# Nanobody variants against a bacterial thioredoxin-like fold domain-containing protein

Target, a bacterial thioredoxin-like fold domain-containing protein: MLIFFLIAQKGDINNILSKIIENKKPILGTDKAELKIVIFDDPDCPFCRRSLPLVKQLYENNKDKVAVYIRWFPLDIHPDARRKAKILACSSDYFKTKEELIKGNDVKPDIPNCDGEKIVQEDLDYGYKIGVSGTPTFVIFTKSDTALITGAPPDYEVLKNVLLKRFKIDLK

Starting nanobody binder, numbered sequentially along the chain: QVQLVESGGGLVQAGGSLRLSCAASGSSDDVGKMGWYRQAPGKQRELVAAITLLLITKYADSVKGRFTLSRDNAKNTVYLQMNSLKPEDTAVYYCNVKESKDYWGQGTQVTVSS

Predicted structure:
Amino acid sequence: MLIFFLIAQKGDINNILSKIIENKKPILGTDKAELKIVIFDDPDCPFCRRSLPLVKQLYENNKDKVAVYIRWFPLDIHPDARRKAKILACSSDYFKTKEELIKGNDVKPDIPNCDGEKIVQEDLDYGYKIGVSGTPTFVIFTKSDTALITGAPPDYEVLKNVLLKRFKIDLK
Amino acid sequence: QVQLVESGGGLVQAGGSLRLSCAASGSSDDVGKMGWYRQAPGKQRELVAAITLLLITKYADSVKGRFTLSRDNAKNTVYLQMNSLKPEDTAVYYCNVKESKDYWGQGTQVTVSS
Repeated sequence: MLIFFLIAQKGDINNILSKIIENKKPILGTDKAELKIVIFDDPDCPFCRRSLPLVKQLYENNKDKVAVYIRWFPLDIHPDARRKAKILACSSDYFKTKEELIKGNDVKPDIPNCDGEKIVQEDLDYGYKIGVSGTPTFVIFTKSDTALITGAPPDYEVLKNVLLKRFKIDLK
Repeated sequence: QVQLVESGGGLVQAGGSLRLSCAASGSSDDVGKMGWYRQAPGKQRELVAAITLLLITKYADSVKGRFTLSRDNAKNTVYLQMNSLKPEDTAVYYCNVKESKDYWGQGTQVTVSS
């Protein structure tokens, strides 16, 4: 289910939007992309799992326009989610690592000197500060507009058309 | 270690208005979700309104259209404009900051006379 929010007040959120991707490497695209999508992700959330292929399809169809970032938000109701999030936070290949963890395979983090516990805790704290209460939560923004969306889109066309209409970007 | 300073309560006739404010201070510039709860005598504390760092608001059904919550992120301050007040709005109003745990103000009394 998709829930739409309009961010009504100007100016006060610019620093917050810069902080949401600060020191984050996108899992898809580059920080030059016009449309930035930040996903608050729980590795054991079925809705997050369903959303990921759709977001990847959006990126693949619009490579120079879209960047995708992950912030970890393991929910307490998923007992193993925090462990998986720590591994993913310190893994160079998000998609491959997530697929292996979903299969139940043991995967070791491959980024040296990476403190996965610190990353996951900082992402959780930040999510709470901006009002994330469930997963997936999407914070989606351009230079001029921002939306917060919760829940999984039912299909690619819904995801694409919602973003196209909201942000006025020619998305394929 | 979030400290909350509330002001603006008082006595007002039904149909009148009050404006509450709450300033938060602590070790961080970015304070999380802020809001107001109220507690009438013999009742449980209930949410009135809350606002996130991204300025997304939520209101109790009983106050929608009458109360407006706004936030100045630079000052970590929230303002609750309460219009068309009713005697049933009489309560102690508590400022709240919700991060990993809840922080509460001391409360300010709002009394609406008929």

All structures and binding effects described here are computed, and none is measured.

## 1. p.Ser28Pro

With p.Ser28Pro in CDR1, the binder is predicted to bind about as well as before. Proline restricts the backbone and can stiffen a loop, but the model finds no reliable docking position with either residue, so there are no contacts to compare. The starting design remains the reference.

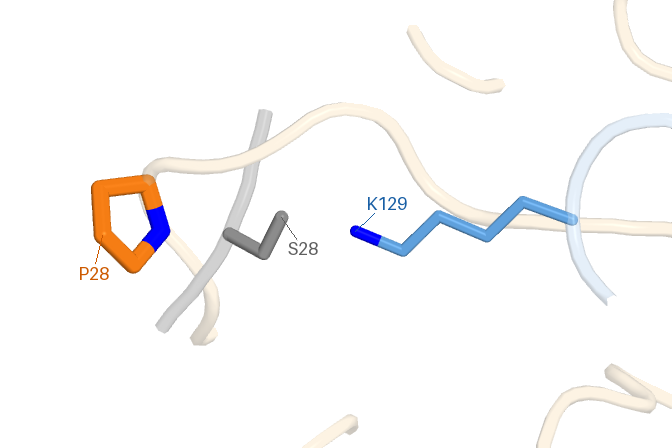
The binder's p.Ser28Pro site with target Lys129, showing the old side chain in gray, the new one in orange and the target in blue. Throughout, dashed lines are the polar contacts of just the one model drawn; some don't hold up in repeat predictions, and the text doesn't count them.

## 2. p.Gly32Arg, p.Leu53Asp and p.Ile56Leu

Combining p.Gly32Arg in CDR1 with p.Leu53Asp and p.Ile56Leu in CDR2 has a predicted consequence for complex formation: a loss. The variant adds charged side chains to both loops, one in place of a hydrophobic leucine. Neither it nor the reference docks convincingly, so contacts cannot explain the decline. The substitutions are dropped.

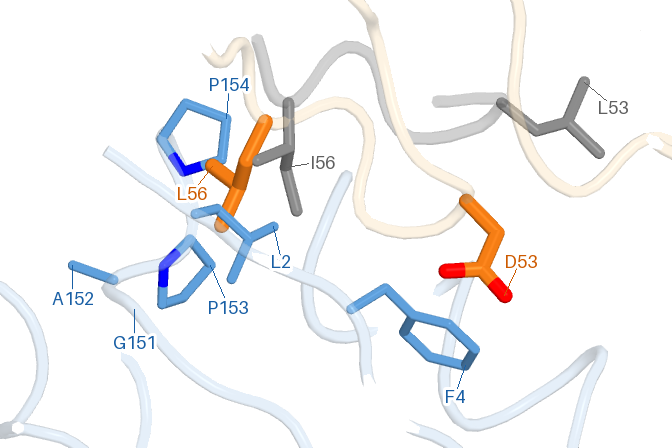
Binder substitutions p.Leu53Asp and p.Ile56Leu with target Leu2, Phe4 and Gly151 to Pro154, the old binder laid onto the new pose.

## 3. p.Leu53Met, p.Leu54Phe and p.Leu55Pro

The variant carrying p.Leu53Met, p.Leu54Phe and p.Leu55Pro is predicted to be an impaired binder. This CDR2 stretch stays hydrophobic but trades its leucines for a flexible chain, an aromatic ring and a backbone constraint. Placement on the target is uncertain before and after, leaving the cause unresolved. The starting design is still the reference.

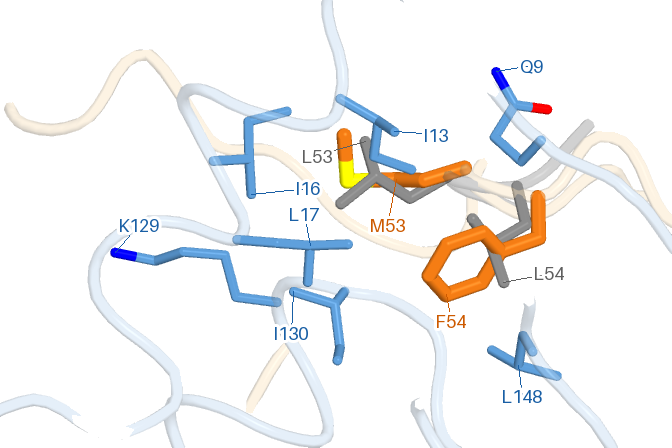
Binder substitutions p.Leu54Phe and p.Leu53Met with target Ile13, Ile16, Leu17 and Ile130, the old binder laid onto the new pose.

## 4. p.Asp30Tyr

The change is p.Asp30Tyr in CDR1, and the computed verdict is stabilizing for binding. With Asp30 the binder has no dependable pose. Now it settles, with Tyr30 lying against target Ile16 and making a backbone hydrogen bond with target Lys129. An aromatic ring probably covers the hydrophobic isoleucine better than a small carboxylate, which is costly to strip of water. This variant becomes the reference.

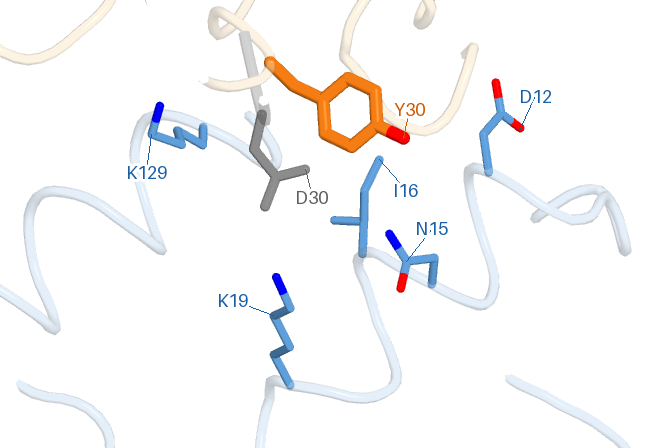
The binder's p.Asp30Tyr site with target Asp12, Asn15, Ile16, Lys19 and Lys129.

## 5. p.Gly32Trp

For p.Gly32Trp in CDR1, the predicted outcome is a large loss of affinity. Gly32 only grazes target Tyr128 and Lys129, and with tryptophan there the binder no longer docks reliably. The glycine may leave room for a close approach or permit a backbone shape that other residues resist. The reference keeps Gly32.

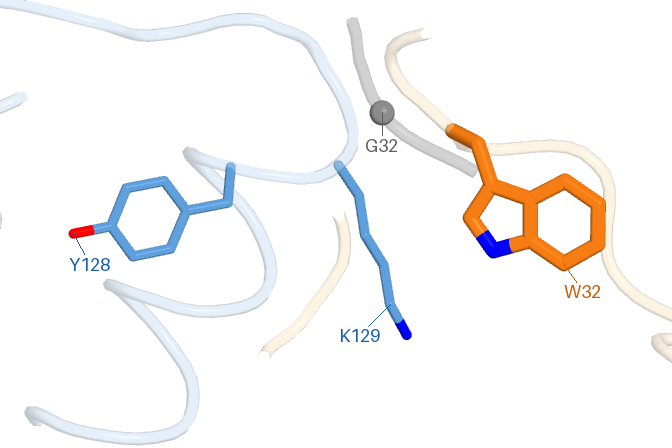
The binder's p.Gly32Trp site with target Tyr128 and Lys129.

## 6. p.Leu55Phe and p.Glu99Asp

Predicted binding with p.Leu55Phe in CDR2 and p.Glu99Asp in CDR3 is much worse. In the reference, binder Leu55 rests on target Ile13, while binder Glu99 lightly brushes target Tyr128 and Lys129. The variant has no trustworthy pose. The ring may fit poorly, or the shorter acid may fall short of the lysine, but the effects cannot be separated. Neither substitution is kept.

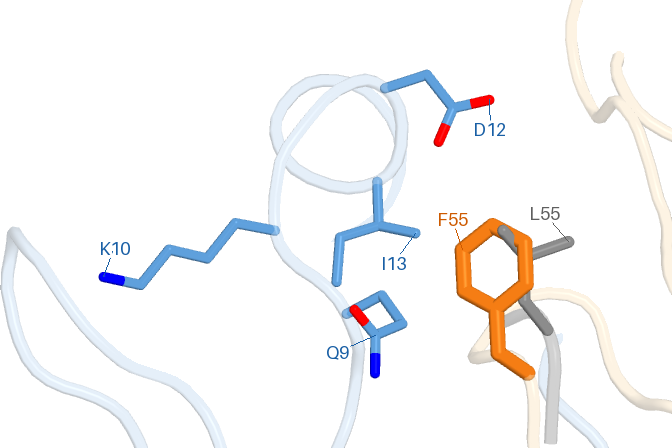
The binder's p.Leu55Phe site with target Gln9, Lys10, Asp12 and Ile13.

## 7. p.Lys33Arg, p.Lys98Arg and p.Asp102Gln

Giving the binder p.Lys33Arg in CDR1 with p.Lys98Arg and p.Asp102Gln in CDR3 is expected to improve binding. Binder positions 33 and 98 skim target Tyr128 before and after, and position 33 gives up a faint contact with target Lys129. Position 102 loses its negative charge but has no lasting target contact in either form. These contacts do not explain the gain. All three substitutions enter the reference.

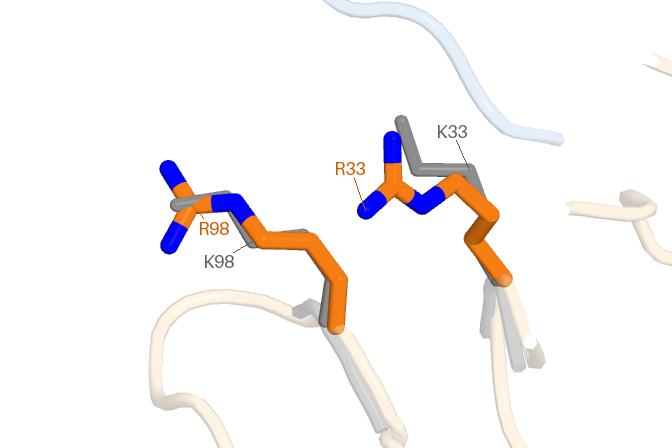
Binder substitutions p.Lys33Arg and p.Lys98Arg, with no target residue close enough to be drawn.

## 8. p.Arg98Lys

Reverting CDR3 position 98 through p.Arg98Lys makes essentially no difference to modelled complex formation. Arg98 has only a glancing contact with target Tyr128, and lysine keeps the charge without any steady contact. Either basic residue seems acceptable here, which suggests that the preceding gain does not depend on this arginine. The reference retains Arg98.

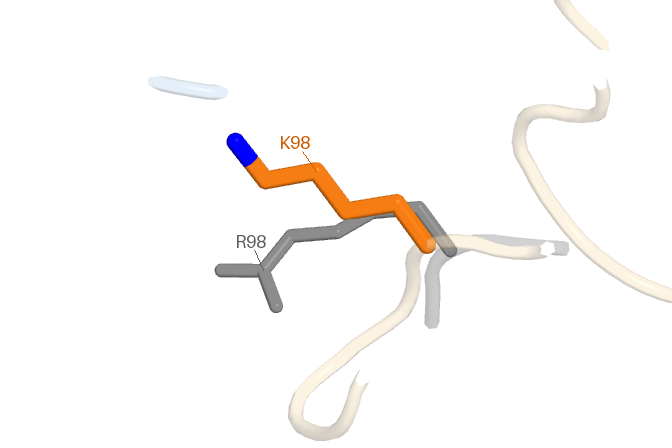
The binder's p.Arg98Lys site, with no target residue close enough to be drawn.

## 9. p.Tyr30Phe, p.Thr52Ser and p.Leu55Ile

With p.Tyr30Phe in CDR1 and p.Thr52Ser and p.Leu55Ile in CDR2, the prediction is a severely impaired binder. In the reference, Tyr30 sits against target Asp12 and Ile16 and has its backbone hydrogen bond with Lys129. Binder Thr52 meets target Gly131, and binder Leu55 meets target Ile13.

The variant removes a hydroxyl, removes a methyl and shifts a branch point, and it loses its defined pose. Each change looks conservative, but all fall on contact residues, and none can be singled out. The reference stands.

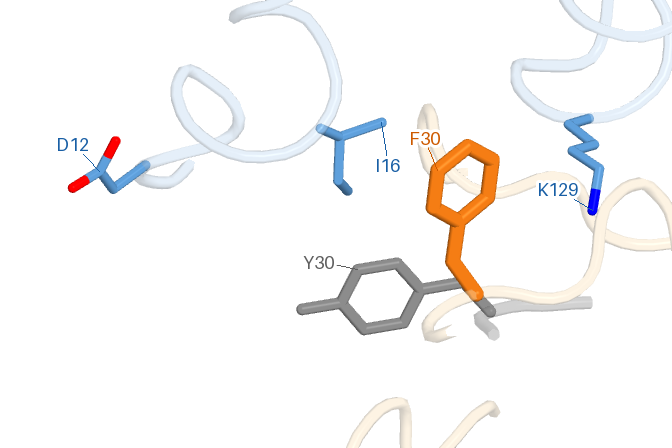
The binder's p.Tyr30Phe site with target Asp12, Ile16 and Lys129.

## 10. p.Tyr30Asp

The reversion p.Tyr30Asp is computed to be strongly destabilizing for binding. Asp30 forms a salt bridge with target Lys19, replacing the tyrosine's packing against Asp12 and Ile16 and its backbone hydrogen bond with Lys129. Elsewhere, binder Glu99 comes to lie against target Lys129, while binder Leu54 leaves target Leu17. The new charge pair apparently cannot make up for the lost packing. Tyr30 stays in the reference.

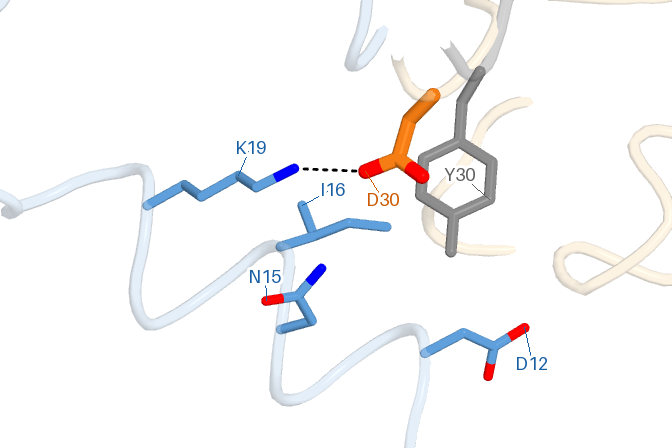
The binder's p.Tyr30Asp site with target Asp12, Asn15, Ile16 and Lys19.

## 11. p.Leu55Arg and p.Ser100Tyr

For p.Leu55Arg in CDR2 with p.Ser100Tyr in CDR3, the predicted outcome is a gain of affinity. Binder position 55 exchanges hydrophobic contact with target Ile13 for a salt bridge with Asp12, though it also comes near the like charge of target Lys10. Binder Ser100 reaches only target Tyr128, whereas Tyr100 spreads across Gln121, Leu124 and Tyr128 and hydrogen bonds to target Arg82.

Tyrosine plausibly suits this helical surface because it offers both a broad ring and a polar tip. Either substitution or both could supply the gain, and they pass together into the reference.

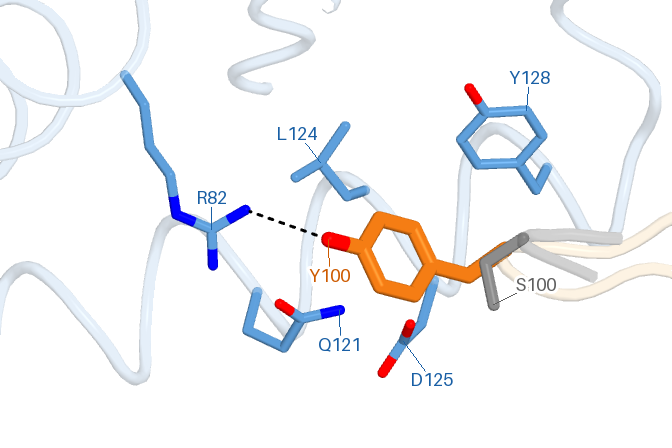
The binder's p.Ser100Tyr site with target Arg82, Gln121, Leu124, Asp125 and Tyr128.

## 12. p.Gly32Asn and p.Leu53Met

Modelled binding with p.Gly32Asn in CDR1 and p.Leu53Met in CDR2 worsens sharply. In the reference, Gly32 just reaches target Tyr128 and Lys129, and Leu53 nestles against target Ile16 and Lys129. The variant cannot be placed with confidence. The result fits a need for glycine at position 32, although replacing branched leucine with flexible methionine may also contribute. Both substitutions are dropped.

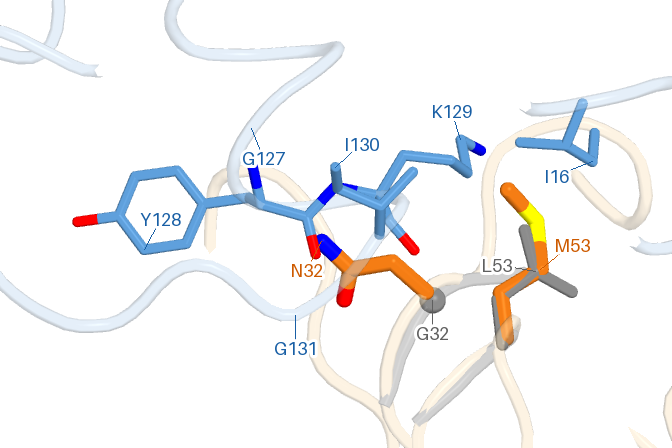
Binder substitutions p.Leu53Met and p.Gly32Asn with target Ile16 and Gly127 to Gly131, the variant laid onto the earlier design's pose.

## 13. p.Thr52Leu

Were the binder to take on p.Thr52Leu in CDR2, the expected result would be a large loss of binding. Leucine still meets target Gly131, as threonine does, but other contacts shift. Binder Leu54 loses target Ile7 and Ile130, and binder Tyr30 loses target Asp12, while binder Asp29 gains a salt bridge with target Lys129. The larger side chain probably displaces the neighboring loops at a close-fitting spot. The reference keeps Thr52.

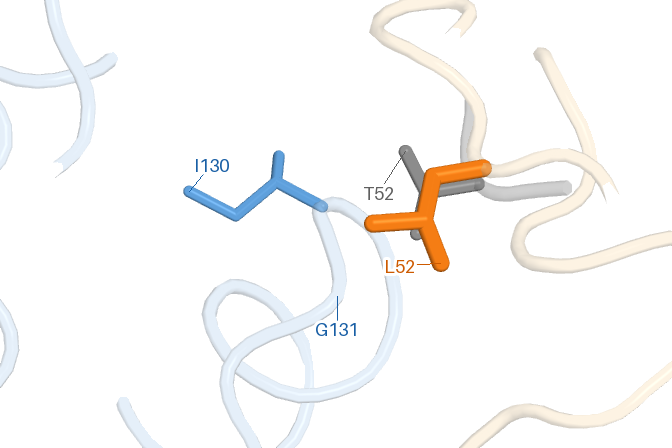
The binder's p.Thr52Leu site with target Ile130 and Gly131.

## 14. p.Tyr30Asn and p.Arg55Leu

Pairing p.Tyr30Asn in CDR1 with p.Arg55Leu in CDR2 brings a heavy predicted loss in complex formation. Asn30 makes only marginal contact with target Lys129, without the tyrosine's backbone hydrogen bond or its packing against target Asp12 and Ile16. Leu55 escapes the like charge of target Lys10, but forfeits the Asp12 salt bridge and finds no stable partner. Binder Tyr100 also slips off target Leu124.

Asparagine is neutral, so the result hints that position 30 needs more than the absence of charge, though the second substitution confounds this reading. The reference is unchanged.

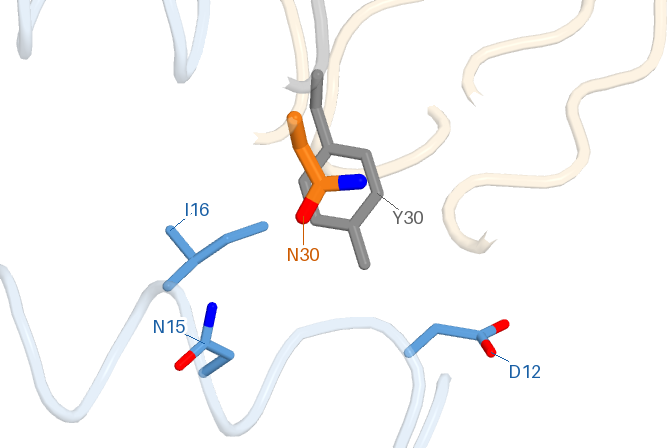
The binder's p.Tyr30Asn site with target Asp12, Asn15 and Ile16.

## 15. p.Tyr30Phe, p.Arg33Leu and p.Tyr100Arg

The variant with p.Tyr30Phe and p.Arg33Leu in CDR1 and p.Tyr100Arg in CDR3 is predicted to be a far weaker binder. It alters the tyrosine beside target Asp12, Ile16 and Lys129, the arginine that grazes target Tyr128, and the tyrosine spanning target Arg82, Gln121, Leu124 and Tyr128. No credible pose remains. Phe30 again appears only alongside other changes, so the value of the Tyr30 hydroxyl is unsettled. Nothing is carried forward.

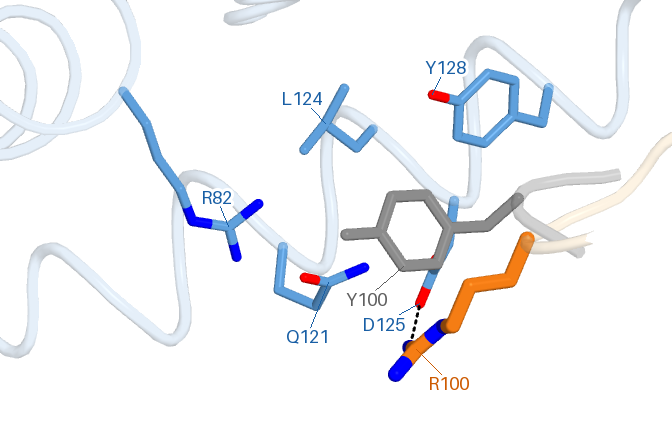
The binder's p.Tyr100Arg site with target Arg82, Gln121, Leu124, Asp125 and Tyr128.

## 16. p.Leu54Val and p.Tyr100Arg

The changes are p.Leu54Val in CDR2 and p.Tyr100Arg in CDR3, and the computed verdict is strongly destabilizing for binding. The shorter Val54 keeps target Ile7 and Ile130 but trades Leu17 for Ile13. Arg100 still lies on target Tyr128 and hydrogen bonds to Gln121, but it loses Leu124 and places a positive charge beside target Arg82, where tyrosine makes a hydrogen bond. Binder Tyr30 also loses target Asp12, and binder Arg55 moves away from target Lys10.

Charge repulsion and poorer hydrophobic filling are both plausible causes. Neither substitution is kept.

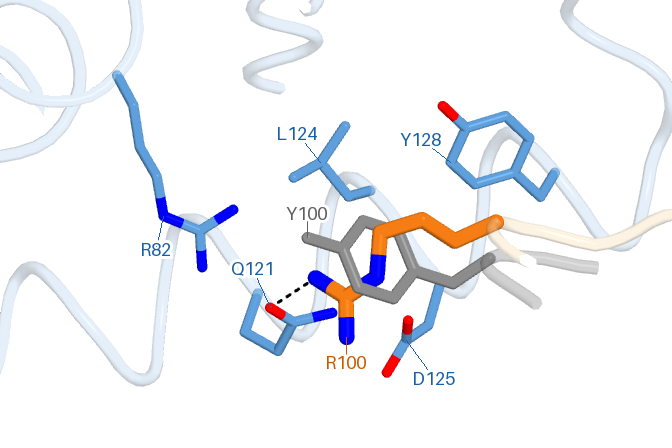
The binder's p.Tyr100Arg site with target Arg82, Gln121, Leu124, Asp125 and Tyr128.

## What the predictions favor

The best design is variant 11, which carries p.Asp30Tyr, p.Lys33Arg, p.Leu55Arg, p.Lys98Arg, p.Ser100Tyr and p.Asp102Gln. It has a confidently modelled interface and is predicted to bind far better than the starting design.

Final binder: QVQLVESGGGLVQAGGSLRLSCAASGSSDYVGRMGWYRQAPGKQRELVAAITLLRITKYADSVKGRFTLSRDNAKNTVYLQMNSLKPEDTAVYYCNVREYKQYWGQGTQVTVSS

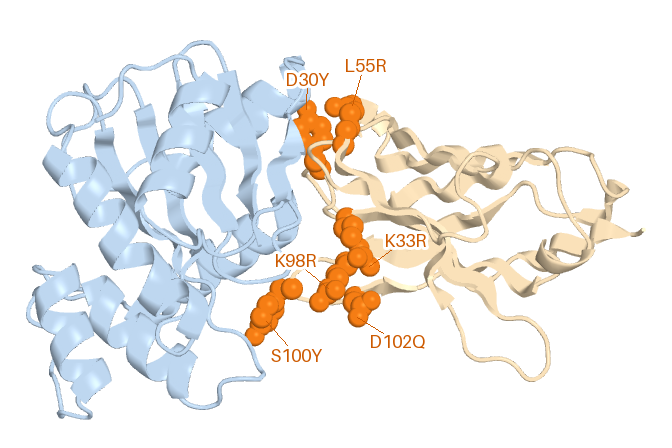
The whole final complex, with the target in pale blue, the binder in pale orange and the side chains that differ from the start as orange spheres.

The predictions favor a hydrophobic CDR2 flanked by tyrosines. Binder Leu53 covers target Ile16 and Lys129, Leu54 covers Ile7, Leu17 and Ile130, and Ile56 covers Phe5, Ile7 and Leu148. Tyrosine at binder position 30, against target Asp12 and Ile16, is the best-supported gain, since it is tested alone in both directions. At position 100, the favored ring and hydroxyl match the target's Leu124, Tyr128 and Arg82, although this tyrosine is never tested alone.

Polar contacts complete the modelled interface. Binder Arg55 pairs with target Asp12, which also packs against and hydrogen bonds to the binder's framework Asn73, and binder Glu99 forms a salt bridge with target Lys129. Position 98 accepts lysine or arginine.

The predictions favor keeping the binder's Gly32 and compact Thr52, and avoiding bulk at either site. They also argue against small polar residues at position 30 and, more tentatively, a positive charge at position 100. A new salt bridge is no reason to give up packing: variants 10 and 13 each gain one, lose hydrophobic contacts and are predicted to bind far worse.